A glutamate flanked by two aspartates stood out in the acidic loop at the binding site of the target, a DUF943 family protein from Enterobacterales. The binder was an antibody Fv. Every structure and binding outcome described here came from computation, and nothing was measured.

Target sequence: MLVIFVSAVWWLSKPTEIIAAHGKSILLVKHFPYFKSQKIAWWEANKDMLKEKYGLPVTDEEGFYTVYILDYGDGYRVNRGTDEDADLLCFDDMKSKANCIEKEPLFRISHSRNIPLSYE

Starting Fv: VH: EVQLQQSGAELVKAGASVKLSCPASGLTISRENFHWVKQRPEQGLEWIGRINTLVGQTKFDPKFQGKATITADTSSNTAYLQLSSLTSEDTAVYYCARPRRRGLDYWGQGTTLTVSS VL: DIQMTQSSSSFSVSLGDRVTITCKATEDIDNNLAWYQQKPGSAPRLLISGASTLQTGVPSRFSGSGSGKDYTLSITSLQTEDVATYYCQQNRKYPVTFGGGTKLEIK

Computed backbone of the complex, before any changes:
């Protein structure tokens, strides 16, 4: 029991790893924080680095952007036909045929001209 | 039960734009894909494109690139097709459809668009 | 892009006939083939997906077969309600493409 509990705490404490960015609005991660306050803290701590390193987010003419943080999960895999529309999200900016992930949203950040930040 | 209740018939002048709507009920569109299909009178089905509403990603048939815009509004649970610079070739019935298991298994009833000179 | 060709635009048929509609792709689509039925004034209805998987509520007289580039929709013992236009569709690659349709008409 104690070993299981200690392992769970250790797993939840792992630093978030950025795997990839796609389309200036999508970020794939591992070990994203579980609680919303931690998710917000992570975004605030990393948003300048994300802009500099990945060019994310891109703001439209009206100052609006959205960032989608998705779970990398078990990683990229090959799309075997039309299952993409039910189960997968695939990325055309990759050279590999293994360019799809499971649809697993973790967090969304939105900003508009009149409302500075919204977290979901 | 899933229903795609498309907007009513439209009569629009050539050169204008139109925005067709596909409100959904019986499902929440936030993780869905929606396809749009065109059918001109006495002609077959033409795929226009689709949206993955999870991230707003779209794909189009090259013939509709620049002609069609596909969007979704999760707060109103509605997918949209906008057509610009209308001509007589755009006179058609437009269907929205949802894919499952390698096919488009739910279809709206279609919206008839007529483009007048 | 993958083009889909249905060899006949229409068939004249009799009730009780066995009807075969063919569909050919310009490249291998690995059974990523759907069949739709459309009656006048109505949206298309999915009959078959994955080349051979019959959808729920579709009568067992409908069947699909084929592989690679060549696919077939069969209707055994044609009924009056089967008078419609039939479309094939590949969903192997974007853009998704339909065949030109095959209309069944009663003699």
């Amino acid at each position: 029991m104690l070993v299981i509990f200690v392992s769970a705490v250790w797993w939840l404490s792992k630093p978030t790893e950025i795997i990839a960015a796609h389309g200036k609005s999508i970020l794939l991660v591992k070990h994203f924080p579980y609680f919303k306050s931690q998710k917000i803290a992570w975004w605030e701590a990393n948003k300048d680095m994300l802009k500099e390193k990945y060019g994310l987010p891109v703001t439209d003419e009206e100052g609006f952007y959205t960032v989608y943080i998705l779970d990398y999960g078990d990683g990229y895999r090959v799309n075997r036909g039309t299952d993409e529309d039910a189960d997968l999200l695939c990325f055309d900016d990759m050279k590999s045929k293994a360019n799809c992930i499971e649809k697993e949203p973790l967090f969304r950040i939105s900003h508009s001209r009149n409302i500075p930040l919204s977290y979901e | 039960e899933v229903q795609l209740q498309q907007s009513g018939a439209e009569l629009v002048k050539a050169g204008a734009s139109v925005k067709l709507s596909c409100p959904a009920s019986g499902l929440t569109i936030s993780r869905e894909n929606f396809h749009w299909v065109k059918q001109r009178p006495e002609q077959g089905l033409e795929w226009i494109g689709r949206i993955n509403t999870l991230v707003g990603q779209t794909k189009f048939d090259p013939k509709f690139q620049g002609k069609a815009t596909i969007t979704a509004d999760t707060s109103s649970n509605t997918a949209y097709l906008q057509l610009s610079s209308l001509t007589s070739e755009d006179t058609a019935v437009y269907y929205c459809a949802r894919p499952r298991r390698r096919g488009l298994d739910y279809w709206g009833q279609g919206t008839t668009l007529t483009v007048s000179s | 892009d993958i083009q889909m060709t249905q060899s006949s635009s229409s068939f004249s048929v009799s009730l009780g006939d066995r009807v075969t509609i063919t569909c050919k792709a310009t490249e291998d689509i690995d059974n990523n083939l759907a069949w739709y039925q459309q009656k006048p004034g109505s949206a298309p209805r999915l009959l078959i997906s994955g080349a051979s998987t019959l959808q729920t509520g579709v009568p067992s007289r409908f069947s699909g077969s084929g592989s690679g580039k060549d696919y077939t929709l069969s209707i055994t013992s044609l009924q009056t309600e089967d008078v419609a236009t039939y479309y094939c569709q590949q969903n192997r690659k974007y853009p998704v493409t339909f065949g030109g349709g095959t209309k069944l008409e009663i003699k």

Heavy- and light-chain residues carry the prefixes H: and L:, and target residues carry none. Numbering runs sequentially along each chain and follows no antibody scheme. Each candidate was made from, and compared with, the best design so far, called the template.

In the starting model, H:R50 paired with E84 of the acidic loop, while H:N33 and H:P99 lay against D85. H:V55 rested on a hydrophobic patch formed by I26, Y68 and L89, and H:L54 on K103 and P105.

## Candidate 1: H:N52E and L:Y94W

H:N52, in CDR-H2, had only grazed L88, L89 and K103, and L:Y94, in CDR-L3, had made marginal contact with E84. With both mutations, predicted affinity rose, and this candidate became the template.

H:E52 lay against L89 and K103 and formed a salt bridge with the lysine. L:W94 packed against T82 and D83, and L:V96 also reached T82, although H:R31 lost its backbone hydrogen bond to K103. A complementary charge and a broader ring were both plausible sources of the gain, but their contributions could not be separated.

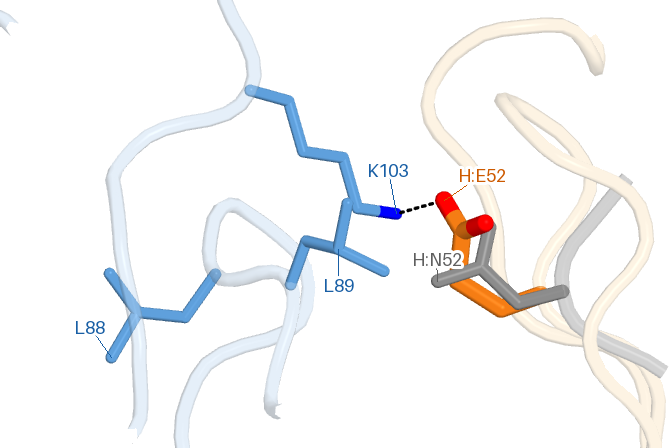
H:N52E is shown with target residues L88, L89 and K103, with the old side chain in gray, the new one in orange and the target's residues in blue. Throughout, dashed lines are the polar contacts of just the one model drawn; the discussion ignores those that don't recur across predictions.

## Candidate 2: H:R50Y and H:Q57L

Both mutations fell in CDR-H2. In the new template, H:R50 formed a salt bridge with D83, and H:Q57 brushed I26, L89, C90 and F91. The candidate was predicted to bind far more weakly and was set aside.

The pose shifted, leaving H:Y50 without a stable partner and H:L57 only just reaching C90. H:N33 lost its hold on D83 and K103, while H:R101 picked up a salt bridge to D83. Removing the positive charge at H:50 was a likely cause, though the pair alone could not establish that.

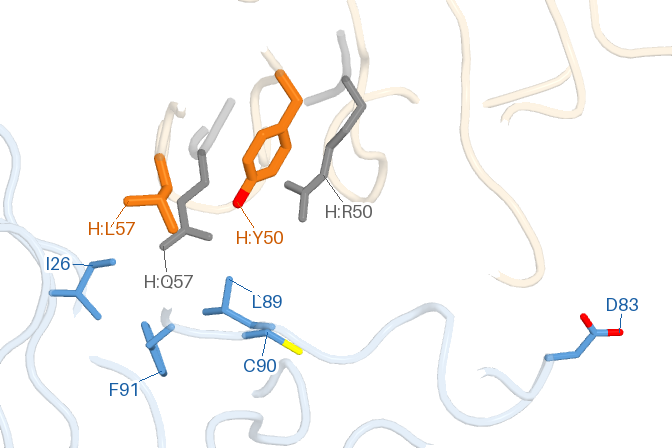
H:Q57L and H:R50Y are shown with target residues I26, D83, L89, C90 and F91.

## Candidate 3: H:R50Y

Here the arginine paired with D83 was replaced by tyrosine with no accompanying change. The mutation was computed to be strongly unfavorable, and the template stood.

No reliable pose emerged. H:R50Y was thus sufficient for a large predicted loss, probably because a neutral, rigid ring could not balance the aspartate's charge as the arginine had.

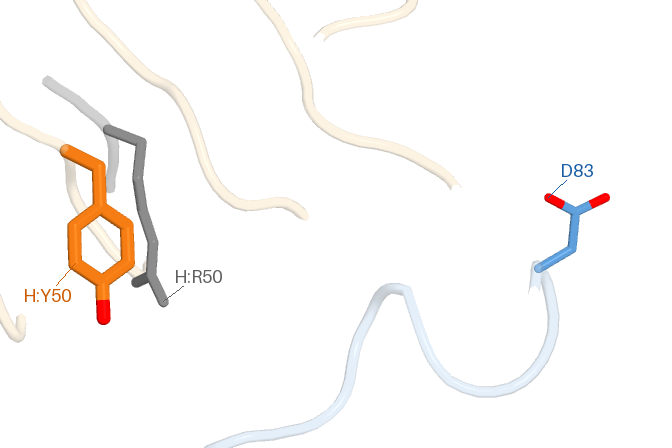
H:R50Y is shown with target residue D83.

## Candidate 4: L:N91Q

L:N91, in CDR-L3, was hydrogen-bonded to T82 through its backbone. Lengthening the side chain to glutamine left predicted affinity essentially unchanged, and the mutation was not kept.

L:Q91 made the same bonds, although L:V96 no longer lay against T82. Because the bonds used the main chain, a similar amide side chain presumably had little to alter.

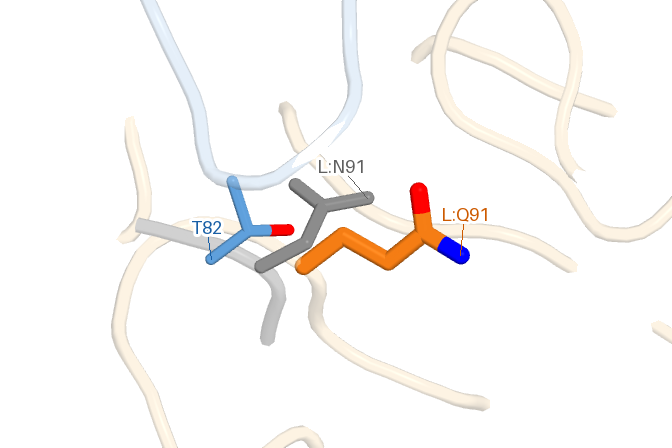
L:N91Q is shown with target residue T82.

## Candidate 5: H:E32P

Proline replaced H:E32, a CDR-H1 residue that made only glancing contact with K103. This candidate came out far behind in the prediction and was dropped.

The complex could not be modelled with confidence, and the glutamate's slight contact did not explain so large a loss. Proline restricts the backbone and lacks an amide hydrogen, so it may have distorted the loop that presented H:N33 to the target.

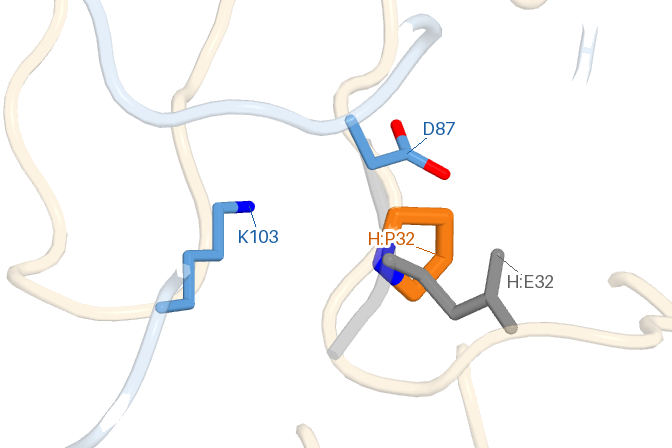
H:E32P is shown with target residues D87 and K103.

## Candidate 6: L:N32M

L:N32, in CDR-L1, formed a hydrogen bond with the backbone of R80. The methionine variant was predicted to bind about as tightly as the template, which was retained.

L:M32 lay along R80 and G81. The new packing may have roughly compensated for the lost hydrogen bond.

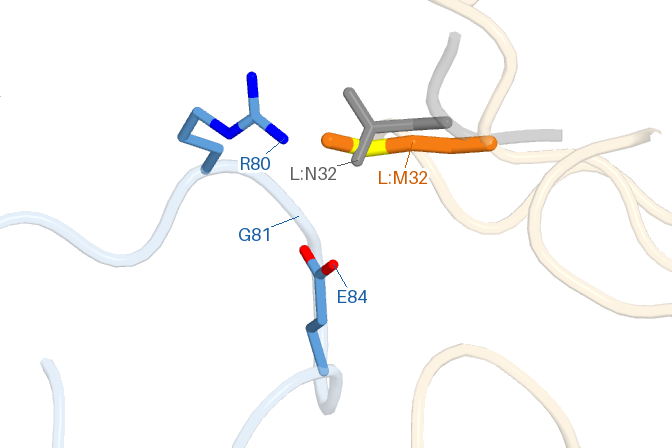
L:N32M is shown with target residues R80, G81 and E84.

## Candidate 7: H:Q57F and L:W94L

H:Q57 had skimmed I26, L89, C90 and F91, whereas L:W94 had rested on T82 and D83. The double mutant was expected to be a weaker binder and was not carried forward.

H:F57 packed against I26, but L:L94 had no lasting contact, and the pose moved. H:N33 lost its contacts with D83 and K103, and H:E32 came close to the like-charged D87. H:L54 gained L70 and H:R31 regained its backbone bond to K103, evidently without making up the difference. Leucine may have been too small to cover the loop as tryptophan had, but either mutation could have driven the shift.

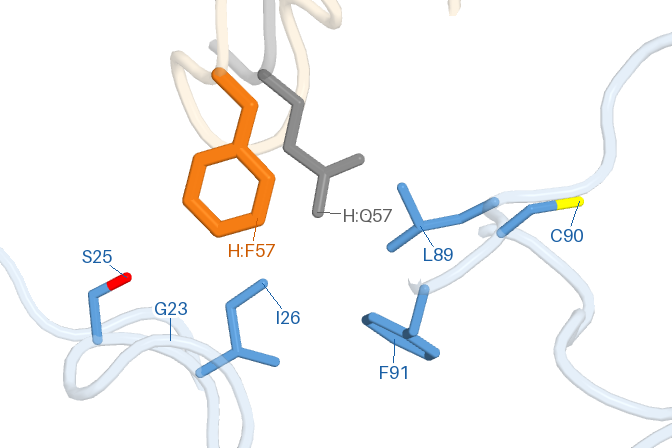
H:Q57F is shown with target residues G23, S25, I26, L89, C90 and F91.

## Candidate 8: H:R31L and L:W94G

H:R31, in CDR-H1, sat at the fringe of A86 and K103, and L:W94 covered T82 and D83. Predicted affinity fell sharply when they became leucine and glycine, so the template remained.

The prediction did not settle on a pose. Glycine removed the entire ring and probably loosened CDR-L3, in keeping with the idea that L:94 needed bulk. The loss of charge at H:31 may also have contributed, and neither mutation was tested alone.

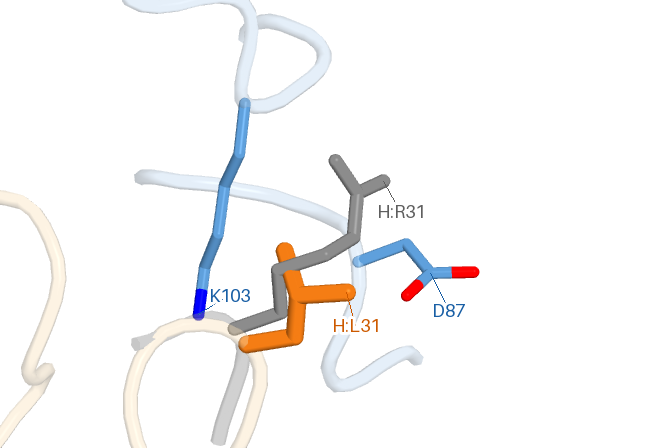
H:R31L is shown with target residues D87 and K103, with the variant laid onto the template's pose.

## Candidate 9: H:R102K

H:R102, in CDR-H3, lay against E84 and formed a salt bridge with it, but was also near the positively charged R80. With lysine in its place, the candidate came out level in the prediction and was not adopted.

H:K102 kept the packing and the salt bridge without the close approach to R80, and H:R31 gained a salt bridge to E104. Either basic side chain appeared adequate opposite E84.

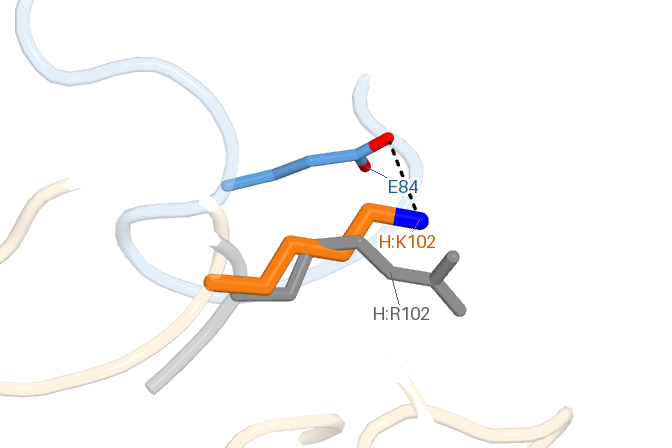
H:R102K is shown with target residue E84.

## Candidate 10: H:R31N and H:E52D

H:R31 had made only light contact with A86 and K103, while H:E52 had packed against L89 and K103 and paired with the lysine's charge. Together, the mutations were computed to be unfavorable, and neither was retained.

H:N31 formed a hydrogen bond with K103, and H:Q57 settled against L89. H:D52 kept the salt bridge but lost the packing, and H:N33 came away from D83 and K103. Glutamate's extra methylene may therefore have mattered in addition to its charge, although the mutation at H:31 could equally have been responsible.

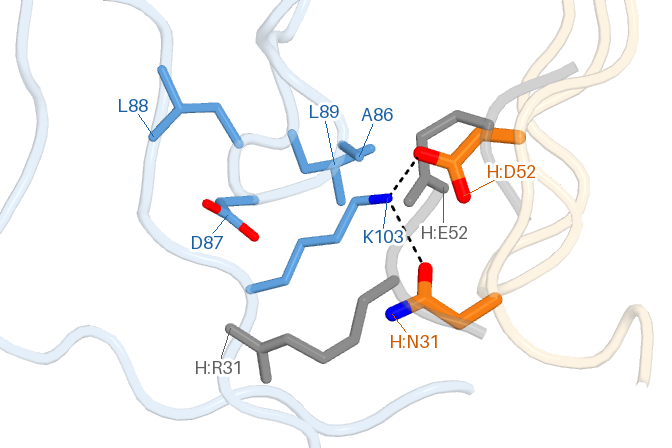
H:E52D and H:R31N are shown with target residues A86, D87, L88, L89 and K103.

## Candidate 11: H:R102K and L:R92K

The arginine facing E84 again became lysine, this time along with L:R92 in CDR-L3, which bonded to the backbone of R80 and lay near the like-charged K97. Predicted affinity hardly moved, and the template was kept.

H:K102 packed against E84 without a salt bridge, and L:K92 merely skirted G81 and T82. Both close approaches between positive charges also disappeared, which may have offset the lost bonds.

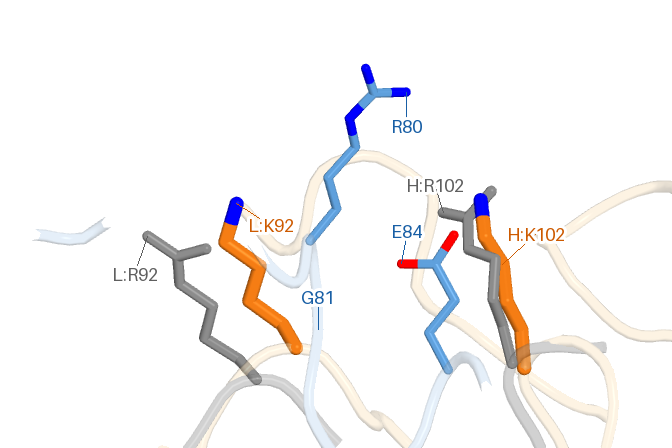
L:R92K and H:R102K are shown with target residues R80, G81 and E84.

## Candidate 12: H:L54F

H:L54, in CDR-H2, rested on K103 and P105. The phenylalanine variant was predicted to bind more weakly and was discarded.

H:F54 kept both contacts and added L70, so the contacts did not account for the decline. The larger, flat ring may have fitted this surface less comfortably than leucine.

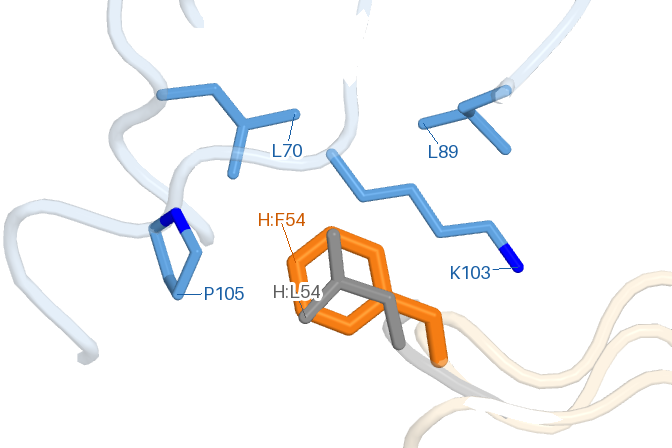
H:L54F is shown with target residues L70, L89, K103 and P105.

## Candidate 13: L:N91Y

The asparagine whose backbone bonded to T82 was now changed to tyrosine. This candidate came out ahead in the prediction and became the template.

L:Y91 kept the same backbone bonds, and the differences appeared elsewhere. H:R100 gained a main-chain hydrogen bond with A86, and H:R31 bonded to K103 and packed against P105. H:N33 lost its hydrogen bond to D83, while H:P99 and L:V96 stopped packing against D83 and T82, respectively. Since glutamine had made no appreciable difference, the aromatic ring may have acted indirectly by reseating the neighboring loops.

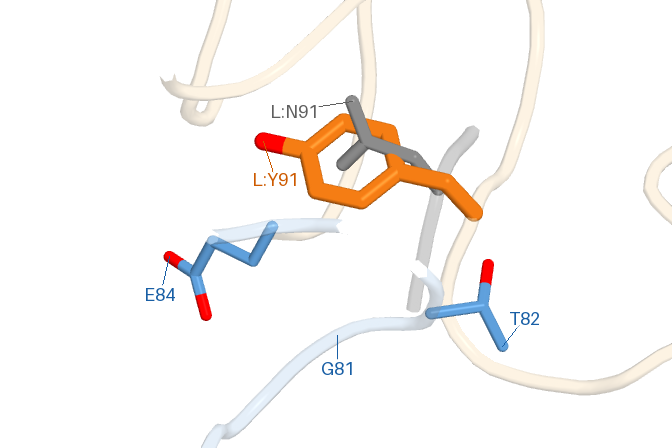
L:N91Y is shown with target residues G81, T82 and E84.

## Candidate 14: H:R100D

H:R100, in CDR-H3, packed against A86, bonded to its backbone and formed a salt bridge with D87. Predicted affinity fell with the charge reversed, and the mutation was not kept.

H:D100 made only faint contact with E84 and A86. H:R102 lost its main-chain bond to E84, although L:V96 returned to T82. An aspartate facing so acidic a loop was probably repelled, loosening the grip of CDR-H3.

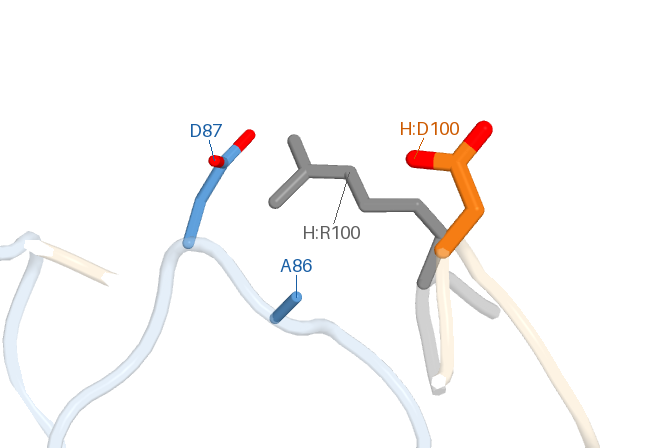
H:R100D is shown with target residues A86 and D87.

## Final design

Candidate 13 was the best overall, carrying H:N52E, L:Y94W and L:N91Y. It was expected to be a much stronger binder than the starting Fv, and its interface was modelled with moderate confidence.

Final Fv: VH: EVQLQQSGAELVKAGASVKLSCPASGLTISRENFHWVKQRPEQGLEWIGRIETLVGQTKFDPKFQGKATITADTSSNTAYLQLSSLTSEDTAVYYCARPRRRGLDYWGQGTTLTVSS VL: DIQMTQSSSSFSVSLGDRVTITCKATEDIDNNLAWYQQKPGSAPRLLISGASTLQTGVPSRFSGSGSGKDYTLSITSLQTEDVATYYCQQYRKWPVTFGGGTKLEIK

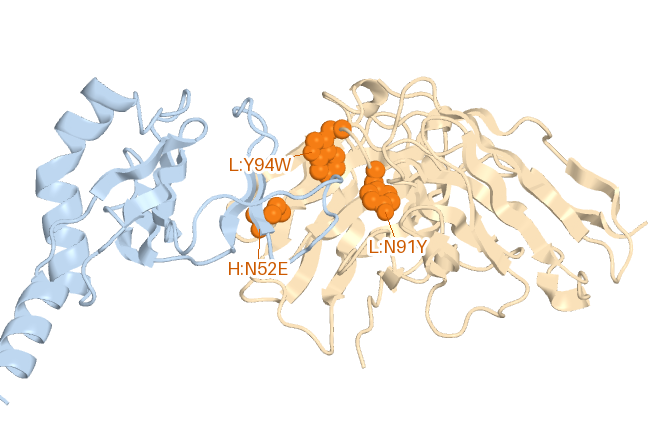
The whole final complex is shown with the target in pale blue, the binder in pale orange and the side chains that differ from the start as orange spheres.

## What the predictions favored

Above all, the predictions favored positive charge facing the acidic loop. H:R50 paired with D83, H:R100 with D87, H:R101 with D85 and D87, and H:R102 with E84, where lysine served about as well. The target's K103 called for the opposite charge, and the best design supplied it through a glutamate at H:52 that was long enough to reach L89 too.

Aromatic side chains were favored in CDR-L3, with tyrosine at L:91 and tryptophan over T82 and D83 at L:94, although the tryptophan was never tested in isolation. Aliphatic residues covered the remaining surface, leucine at H:54 on K103 and P105 and the unvaried H:V55 on I26, Y68 and L89. Near R80, L:32 tolerated methionine, and L:92 tolerated lysine alongside H:R102K.

The clearest mutations to avoid, each unfavorable by itself in the predictions, were tyrosine at H:50, proline at H:32, aspartate at H:100 and phenylalanine at H:54. Smaller side chains at H:52 or L:94, and replacements at H:31 or H:57, fell behind only as parts of pairs and so warranted caution on weaker evidence.